User: A tyrosine on one of the target's strands meets both CDR2 and CDR3 of my starting nanobody. The target is a MarR family transcriptional regulator from Denitratisoma, possibly just one domain of it.

Target sequence: MLFANLKRIREFERKNLPFMTSLEDREILLTIGYAQEQGHPVCFKNLTLSMDNLKRFGLGSAATIRRRVMRLIARGALEKYPADHDGRIVYLVLSEKSQRLFARYSGVMTSLYWR

Starting nanobody: QVQLQESGGGLVQAGGSLRLSCAASGSISSNNTMGWYRQAPGKEREFVAGIYLSVITNYADSVKGRFTISRDNAKNTVYLQMNSLKPEDTAVYYCAVSRRRIPRSDWGKAGRYDYWGQGTQVTVSS

A model of the two together, with the target as the first chain:
Amino acid sequence: MLFANLKRIREFERKNLPFMTSLEDREILLTIGYAQEQGHPVCFKNLTLSMDNLKRFGLGSAATIRRRVMRLIARGALEKYPADHDGRIVYLVLSEKSQRLFARYSGVMTSLYWR
Amino acid sequence: QVQLQESGGGLVQAGGSLRLSCAASGSISSNNTMGWYRQAPGKEREFVAGIYLSVITNYADSVKGRFTISRDNAKNTVYLQMNSLKPEDTAVYYCAVSRRRIPRSDWGKAGRYDYWGQGTQVTVSS
Repeated sequence: MLFANLKRIREFERKNLPFMTSLEDREILLTIGYAQEQGHPVCFKNLTLSMDNLKRFGLGSAATIRRRVMRLIARGALEKYPADHDGRIVYLVLSEKSQRLFARYSGVMTSLYWR
Repeated sequence: QVQLQESGGGLVQAGGSLRLSCAASGSISSNNTMGWYRQAPGKEREFVAGIYLSVITNYADSVKGRFTISRDNAKNTVYLQMNSLKPEDTAVYYCAVSRRRIPRSDWGKAGRYDYWGQGTQVTVSS
């Protein structure tokens, strides 16, 4: 049952998160989602410092991570959120679309427990 | 279902301090914009302060430098520390939350907030 449930989770992700094209993009989205949920959102200006754990897990160079983030923004998976009126501080957050799609993830986890 | 419970209001002399608290239900998190509004008798409800993602804040000009909004994520509670209180701060203070992301420039638009607390009275005597 465990691996069947893990496979269903991955199939849900493929079907419902169409802007994900790689496992690396998935890890970036999860890292950003976790950071904002914990109240420590990733600052766009200091992106590579905030993503240091991703570099340690082999997700690529700082330049590669930045390129993937820019592509995720262009695809509407991530958004910039200005934290002040001058735009000096800008955070990365999941887009509203991404947040709604990730929220359905709780429903998938609940349905797996049903059987 | 969203529940907001305000506390900390009361009577204080001018120059004094109060701390308001707004405890939110578990369905509300730092991913929701939360704010404080106030309404004095005969006046429209006005924005006081807001917070998003625990670190992004905004204040009405009339309270900047005197009021501080903060969030305790472990207690799912937002605080409004009010210092150097003036008689014109006398009002019912309301906690509000939005389920959708609000652009920071719109935090002062009461229509953007979906749920409101019952309010807590703050009275500042001269």

What surrounds that tyrosine?

Reply: It is Tyr81, numbering each chain sequentially. The target's strands also supply Glu79, Tyr91 and Val93, its loops Gly39 to Pro41 and Ala83 to His85, and its helices Gln36, Glu37, Glu96 and Gln99. All structures and binding effects here are computed, not measured.

User: What do the mutations S30L in CDR1 and S54L in CDR2 do?

Reply: The modelled interaction gets stronger, making this design the baseline. The binder's Ser30 hydrogen-bonds to the backbone of target Gln36 and Glu37, whereas Leu30 only grazes that region. Ser54 rests against the target's Gly39; Leu54 also covers His40 and forms a backbone hydrogen bond with Gly39. A snugger fit on this loop may outweigh the lost bonds, though neither mutation is tested alone.

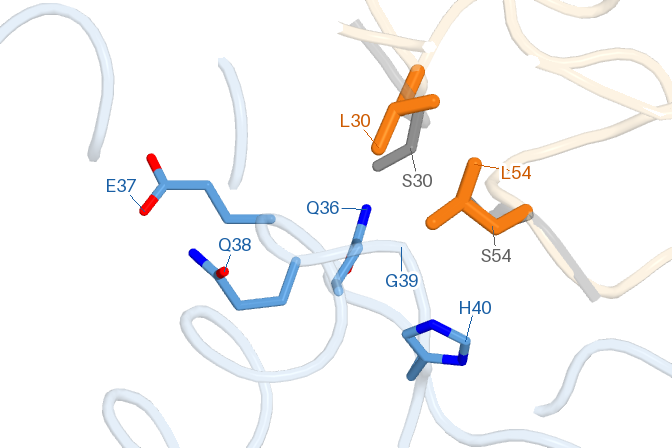
S30L and S54L beside target Gln36 to His40, with old side chains gray, new ones orange and target residues blue. The close-ups each come from a single predicted structure, whose polar contacts are dashed; only those that persist from model to model count as bonds in the text.

User: What about N31S in CDR1, L54A and I56D in CDR2, and R104Q in CDR3?

Reply: That design ranks far worse, with no reliable placement on the target. In the baseline, the binder's Asn31 hydrogen-bonds to Gln36, Leu54 covers Gly39 and His40, Ile56 sits against Tyr81, Ala83 and Tyr91, and Arg104 lies along Tyr81, Ala83 and Asp84. Putting a charge at Ile56's largely nonpolar contact is plausibly costly, but any of these mutations could contribute.

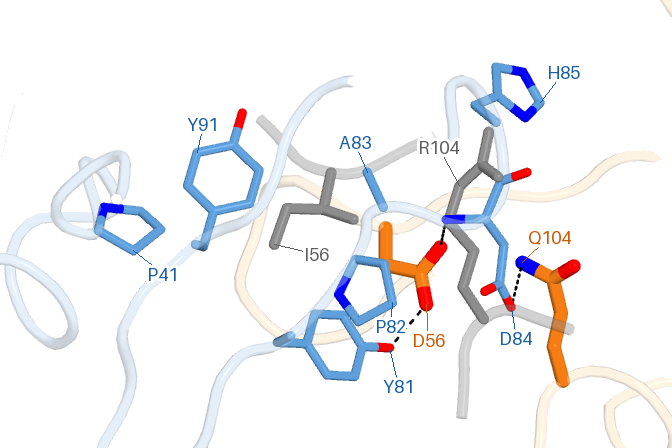
I56D and R104Q near target Tyr81, Ala83, Asp84 and Tyr91.

User: And I56T with I102E in CDR3?

Reply: It ranks far worse, and its position is uncertain. Threonine offers less nonpolar surface to target Tyr81 and Tyr91. The binder's Ile102 bonds to Tyr81 through its backbone, which glutamate could also do, so the added charge or a changed loop shape may matter instead.

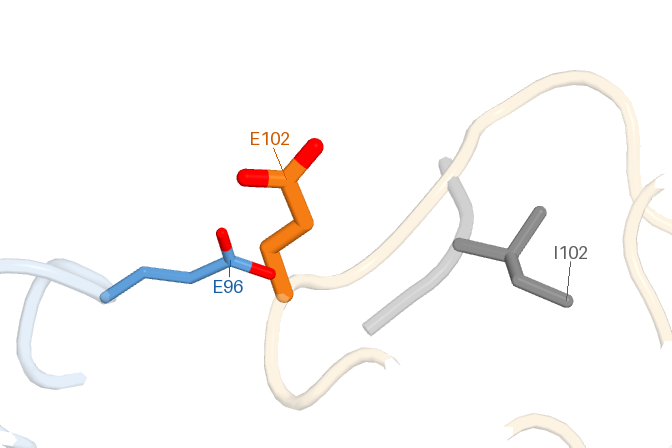
I102E near target Glu96, with the variant laid onto the earlier design's pose.

User: How does L54T fare with R101H in CDR3?

Reply: The predicted interaction is much weaker, and no convincing complex emerges. The binder's Arg101 forms a salt bridge with Glu79, leans on Tyr81 and hydrogen-bonds to Gln99 and the Leu94 backbone. Histidine is shorter and mostly uncharged, so it probably cannot span that network. The loss of the binder's Leu54 may add to the cost.

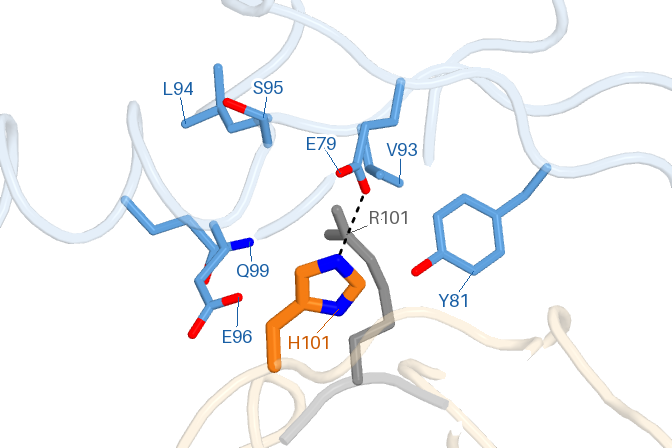
R101H among target Glu79, Tyr81, Leu94, Glu96 and Gln99.

User: What happens with L53N alone, in CDR2?

Reply: The design ranks far worse and finds no dependable docking position. The binder's Leu53 nestles against target Gln36, Gly39 and Pro41. Asparagine is similar in size but polar, which suggests that this spot needs a nonpolar side chain.

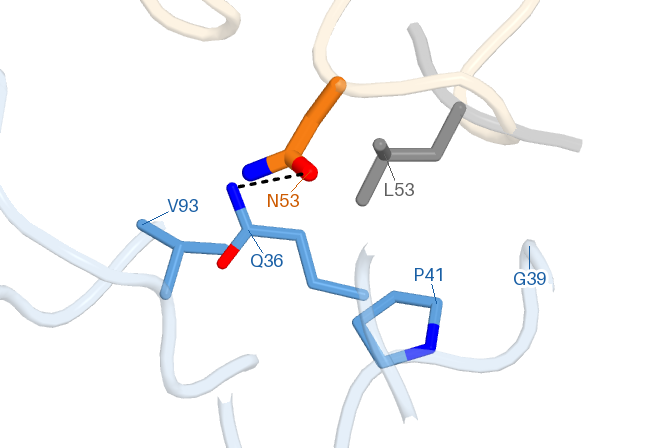
L53N beside target Gln36, Gly39 and Pro41.

User: And Y52P, next door in CDR2?

Reply: The modelled interaction gets much weaker, leaving the arrangement unresolved. The binder's Tyr52 rests against target Tyr81. Proline removes that aromatic ring and constrains the backbone, and either could disturb the fit.

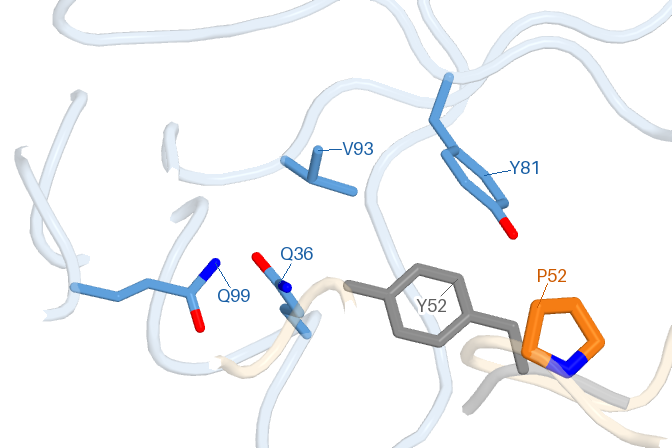
Y52P near target Gln36, Tyr81 and Val93.

User: Suppose Y52H is combined with R100F, I102M and P103V in CDR3?

Reply: This ranks far worse, without a trustworthy binding geometry. Histidine offers target Tyr81 a smaller, more polar ring. The binder's Arg100 only skims Glu96, and Pro103 skims Tyr81, but replacing them along with Ile102 could reshape CDR3. The causes cannot be separated.

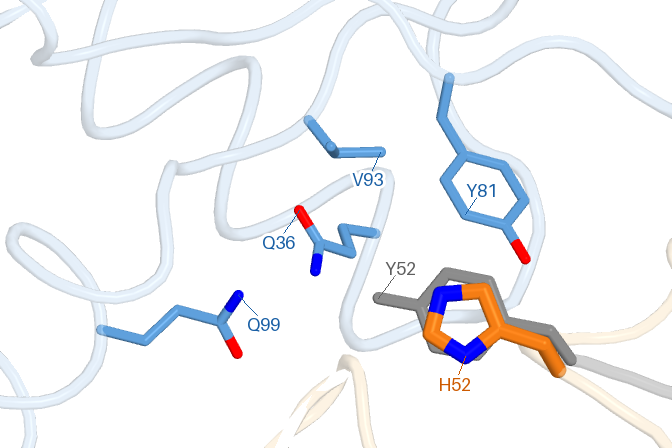
Y52H near target Gln36, Tyr81 and Val93.

User: What about L30F, L53P, P103L and R104V?

Reply: The design ranks far worse, and the model cannot place it with confidence. The binder's Leu30 and Pro103 make only marginal contact in the baseline. Likelier costs are losing Leu53 against target Pro41 and shortening Arg104 beside Ala83 and Asp84, while moving prolines may also distort the loops.

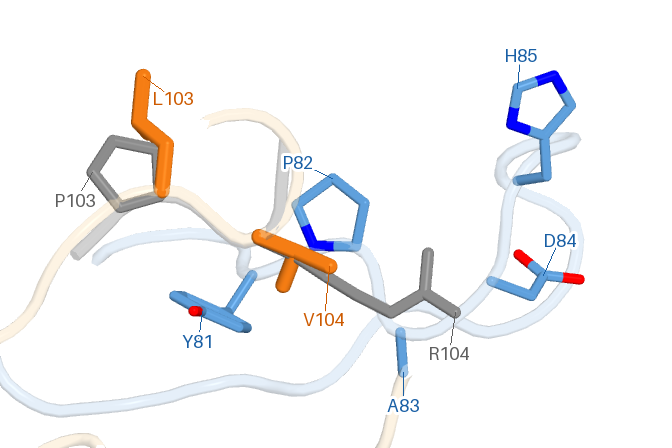
R104V and P103L by target Tyr81 to His85, with the variant laid onto the earlier design's pose.

User: And L30R with R104F?

Reply: The ranking is about the same, so the baseline stays. Arg30 adds a hydrogen bond to the target's Glu37 backbone. Phe104 keeps the backbone bond to Tyr81 and lies against Tyr81, Ala83 and Asp84, but lacks arginine's bond to Ala83. Elsewhere, contacts such as binder Leu54 with target His40 drop away, so gains and losses may cancel.

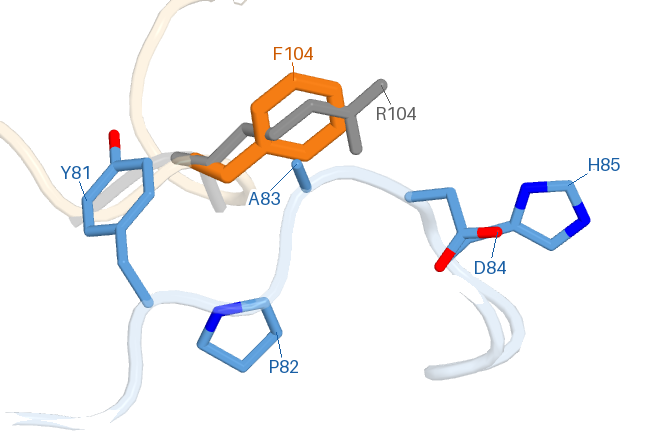
R104F along target Tyr81, Ala83 and Asp84.

User: How about N31S with I56H?

Reply: The predicted interaction weakens greatly, with no settled orientation. Serine may be too short for the bond that the binder's Asn31 makes to Gln36, and histidine puts a polar ring against target Tyr81, Ala83 and Tyr91. Aspartate, threonine and histidine at binder position 56 all appear in much poorer designs, though always alongside other mutations.

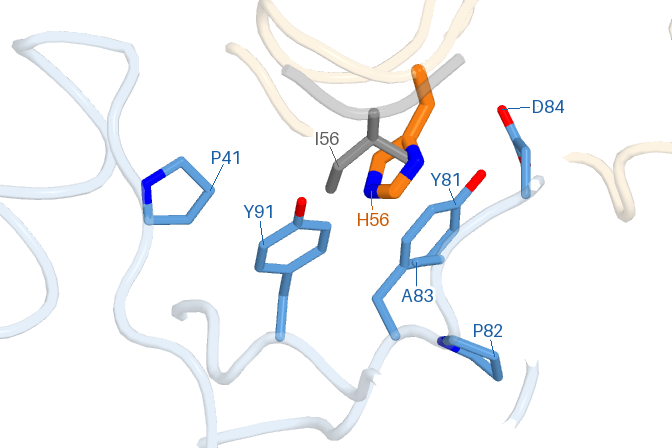
I56H near target Tyr81, Ala83 and Tyr91.

User: What do L53R and R101I do together?

Reply: They rank far worse, and the complex is poorly defined. A charge replaces the binder's leucine against target Pro41, while isoleucine cannot form Arg101's salt bridge with Glu79. Each position plausibly receives the chemistry that suits the other.

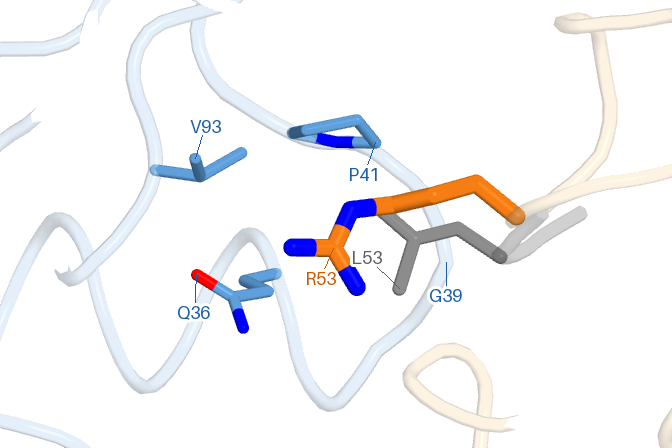
L53R beside target Gln36, Gly39 and Pro41.

User: And Y52F alone?

Reply: The modelled interaction gets stronger, and this becomes the baseline. The binder's Phe52 rests against target Tyr81 as the tyrosine does, and its Arg101 regains a contact with Glu96. The hydroxyl has no hydrogen-bond partner on the target, so removing it may ease burial while preserving the ring. The contacts alone do not settle this.

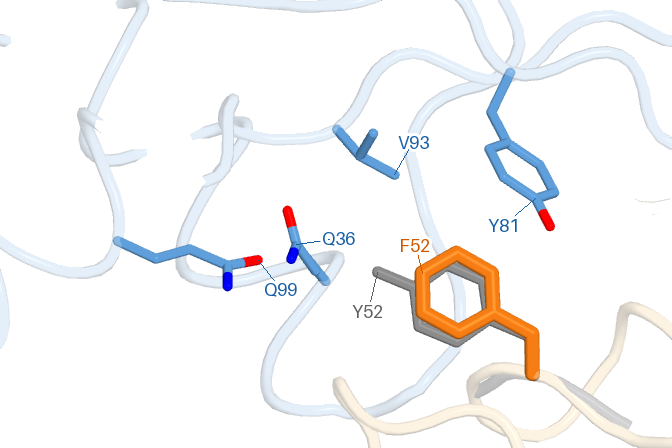
Y52F near target Gln36, Tyr81 and Val93.

User: What about S29N in CDR1 and G111D in CDR3?

Reply: The ranking is essentially unchanged, and the baseline stays. Neither binder position touches the target consistently before or after, which probably explains the tolerance.

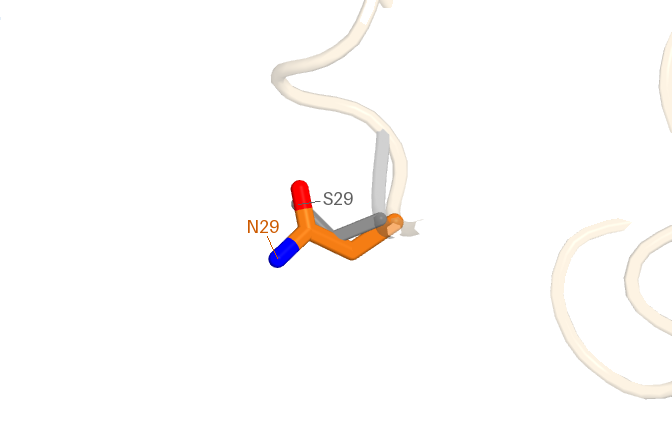
S29N, with no target residue close enough to be drawn.

User: How does F52L with R101Y do?

Reply: It ranks far worse and has no credible docked structure. Leucine removes the ring facing target Tyr81, and tyrosine lacks the positive charge that pairs with Glu79. Every design replacing the binder's Arg101 fares badly, though each carries another mutation too.

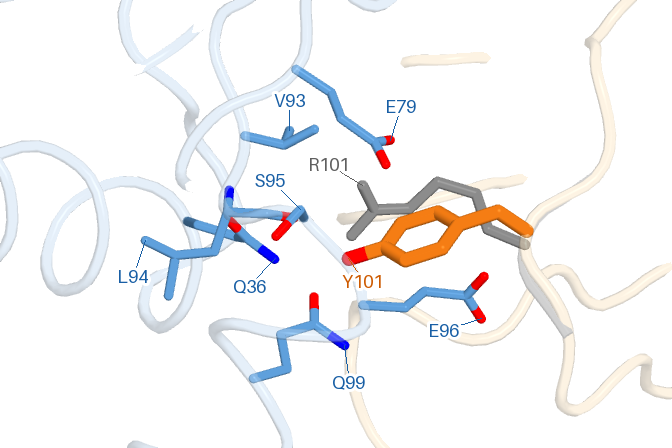
R101Y near target Glu79, Val93, Glu96 and Gln99, with the variant laid onto the earlier design's pose.

User: And L30I with R104F, W107F and K109R, the latter three in CDR3?

Reply: The design ranks better and becomes the baseline. Ile30 settles against target Glu37 and Gly39, which leucine only brushes. Phe104 gives up arginine's bond to Ala83 but spreads across Tyr81, Ala83, Asp84 and His85. Phe107 loses tryptophan's hydrogen bond to Tyr81, and binder position 109 makes no lasting contact either way. Broader surface contact may explain the gain, but R104F also appears in a design with no net change, so it cannot take the credit alone.

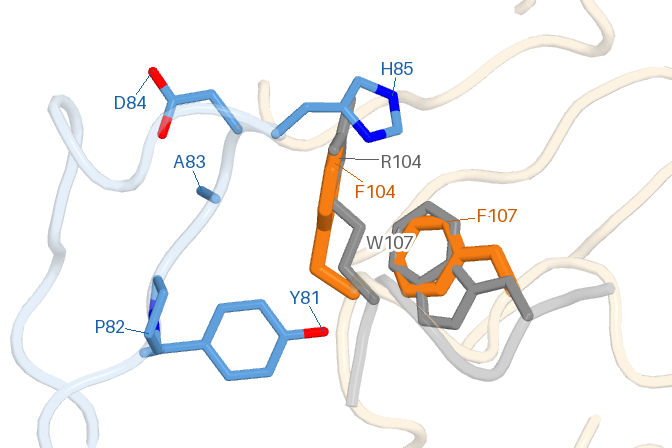
R104F and W107F beside target Tyr81, Ala83, Asp84 and His85.

User: What does F104G do?

Reply: The modelled interaction gets weaker, so the mutation is not kept. Glycine preserves the backbone bond to target Tyr81 but loses the side-chain contacts with Tyr81, Ala83, Asp84 and His85. Bulk seems to help here, whether from phenylalanine or arginine, and glycine may also loosen the loop.

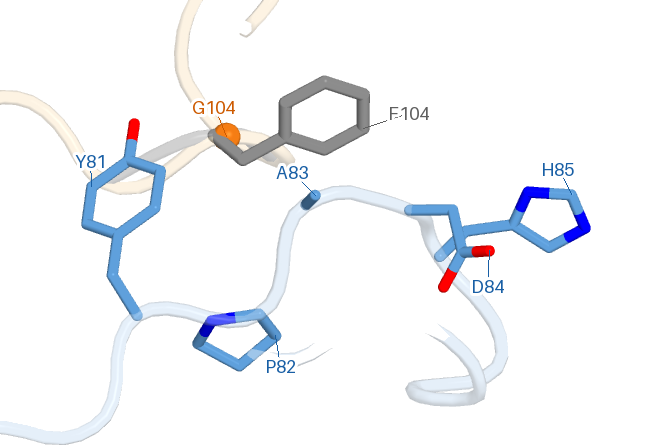
F104G beside target Tyr81, Ala83, Asp84 and His85.

User: Which design is best overall?

Reply: The one carrying S30I, Y52F, S54L, R104F, W107F and K109R. It ranks far better than the start, with a moderately confident predicted interface. That interface also includes a hydrogen bond from binder Asn58 to target His85 and a salt bridge from binder Arg100 to target Glu96.

Its sequence: QVQLQESGGGLVQAGGSLRLSCAASGSISINNTMGWYRQAPGKEREFVAGIFLLVITNYADSVKGRFTISRDNAKNTVYLQMNSLKPEDTAVYYCAVSRRRIPFSDFGRAGRYDYWGQGTQVTVSS

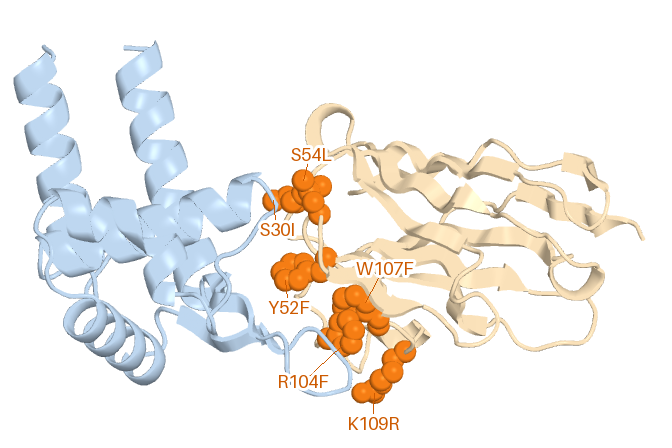
The whole final complex, with the target pale blue, the binder pale orange and side chains that differ from the start as orange spheres.

User: So what does this target want from a binder?

Reply: The predictions favor surrounding target Tyr81 with phenylalanine at binder position 52, a nonpolar residue such as isoleucine at 56, and backbone hydrogen bonds from 102 and 104. A large side chain at 104 covers the adjoining loop. They also favor leucines at 53 and 54 and isoleucine at 30 around the target's Gly39, with binder Asn31 reaching Gln36 and Arg101 pairing with Glu79.

The clearest things to avoid are asparagine at binder position 53, proline at 52 and glycine at 104, each tested alone. Polar residues at 56 and replacements for Arg101 also look unfavorable, although that evidence comes only from combined mutations.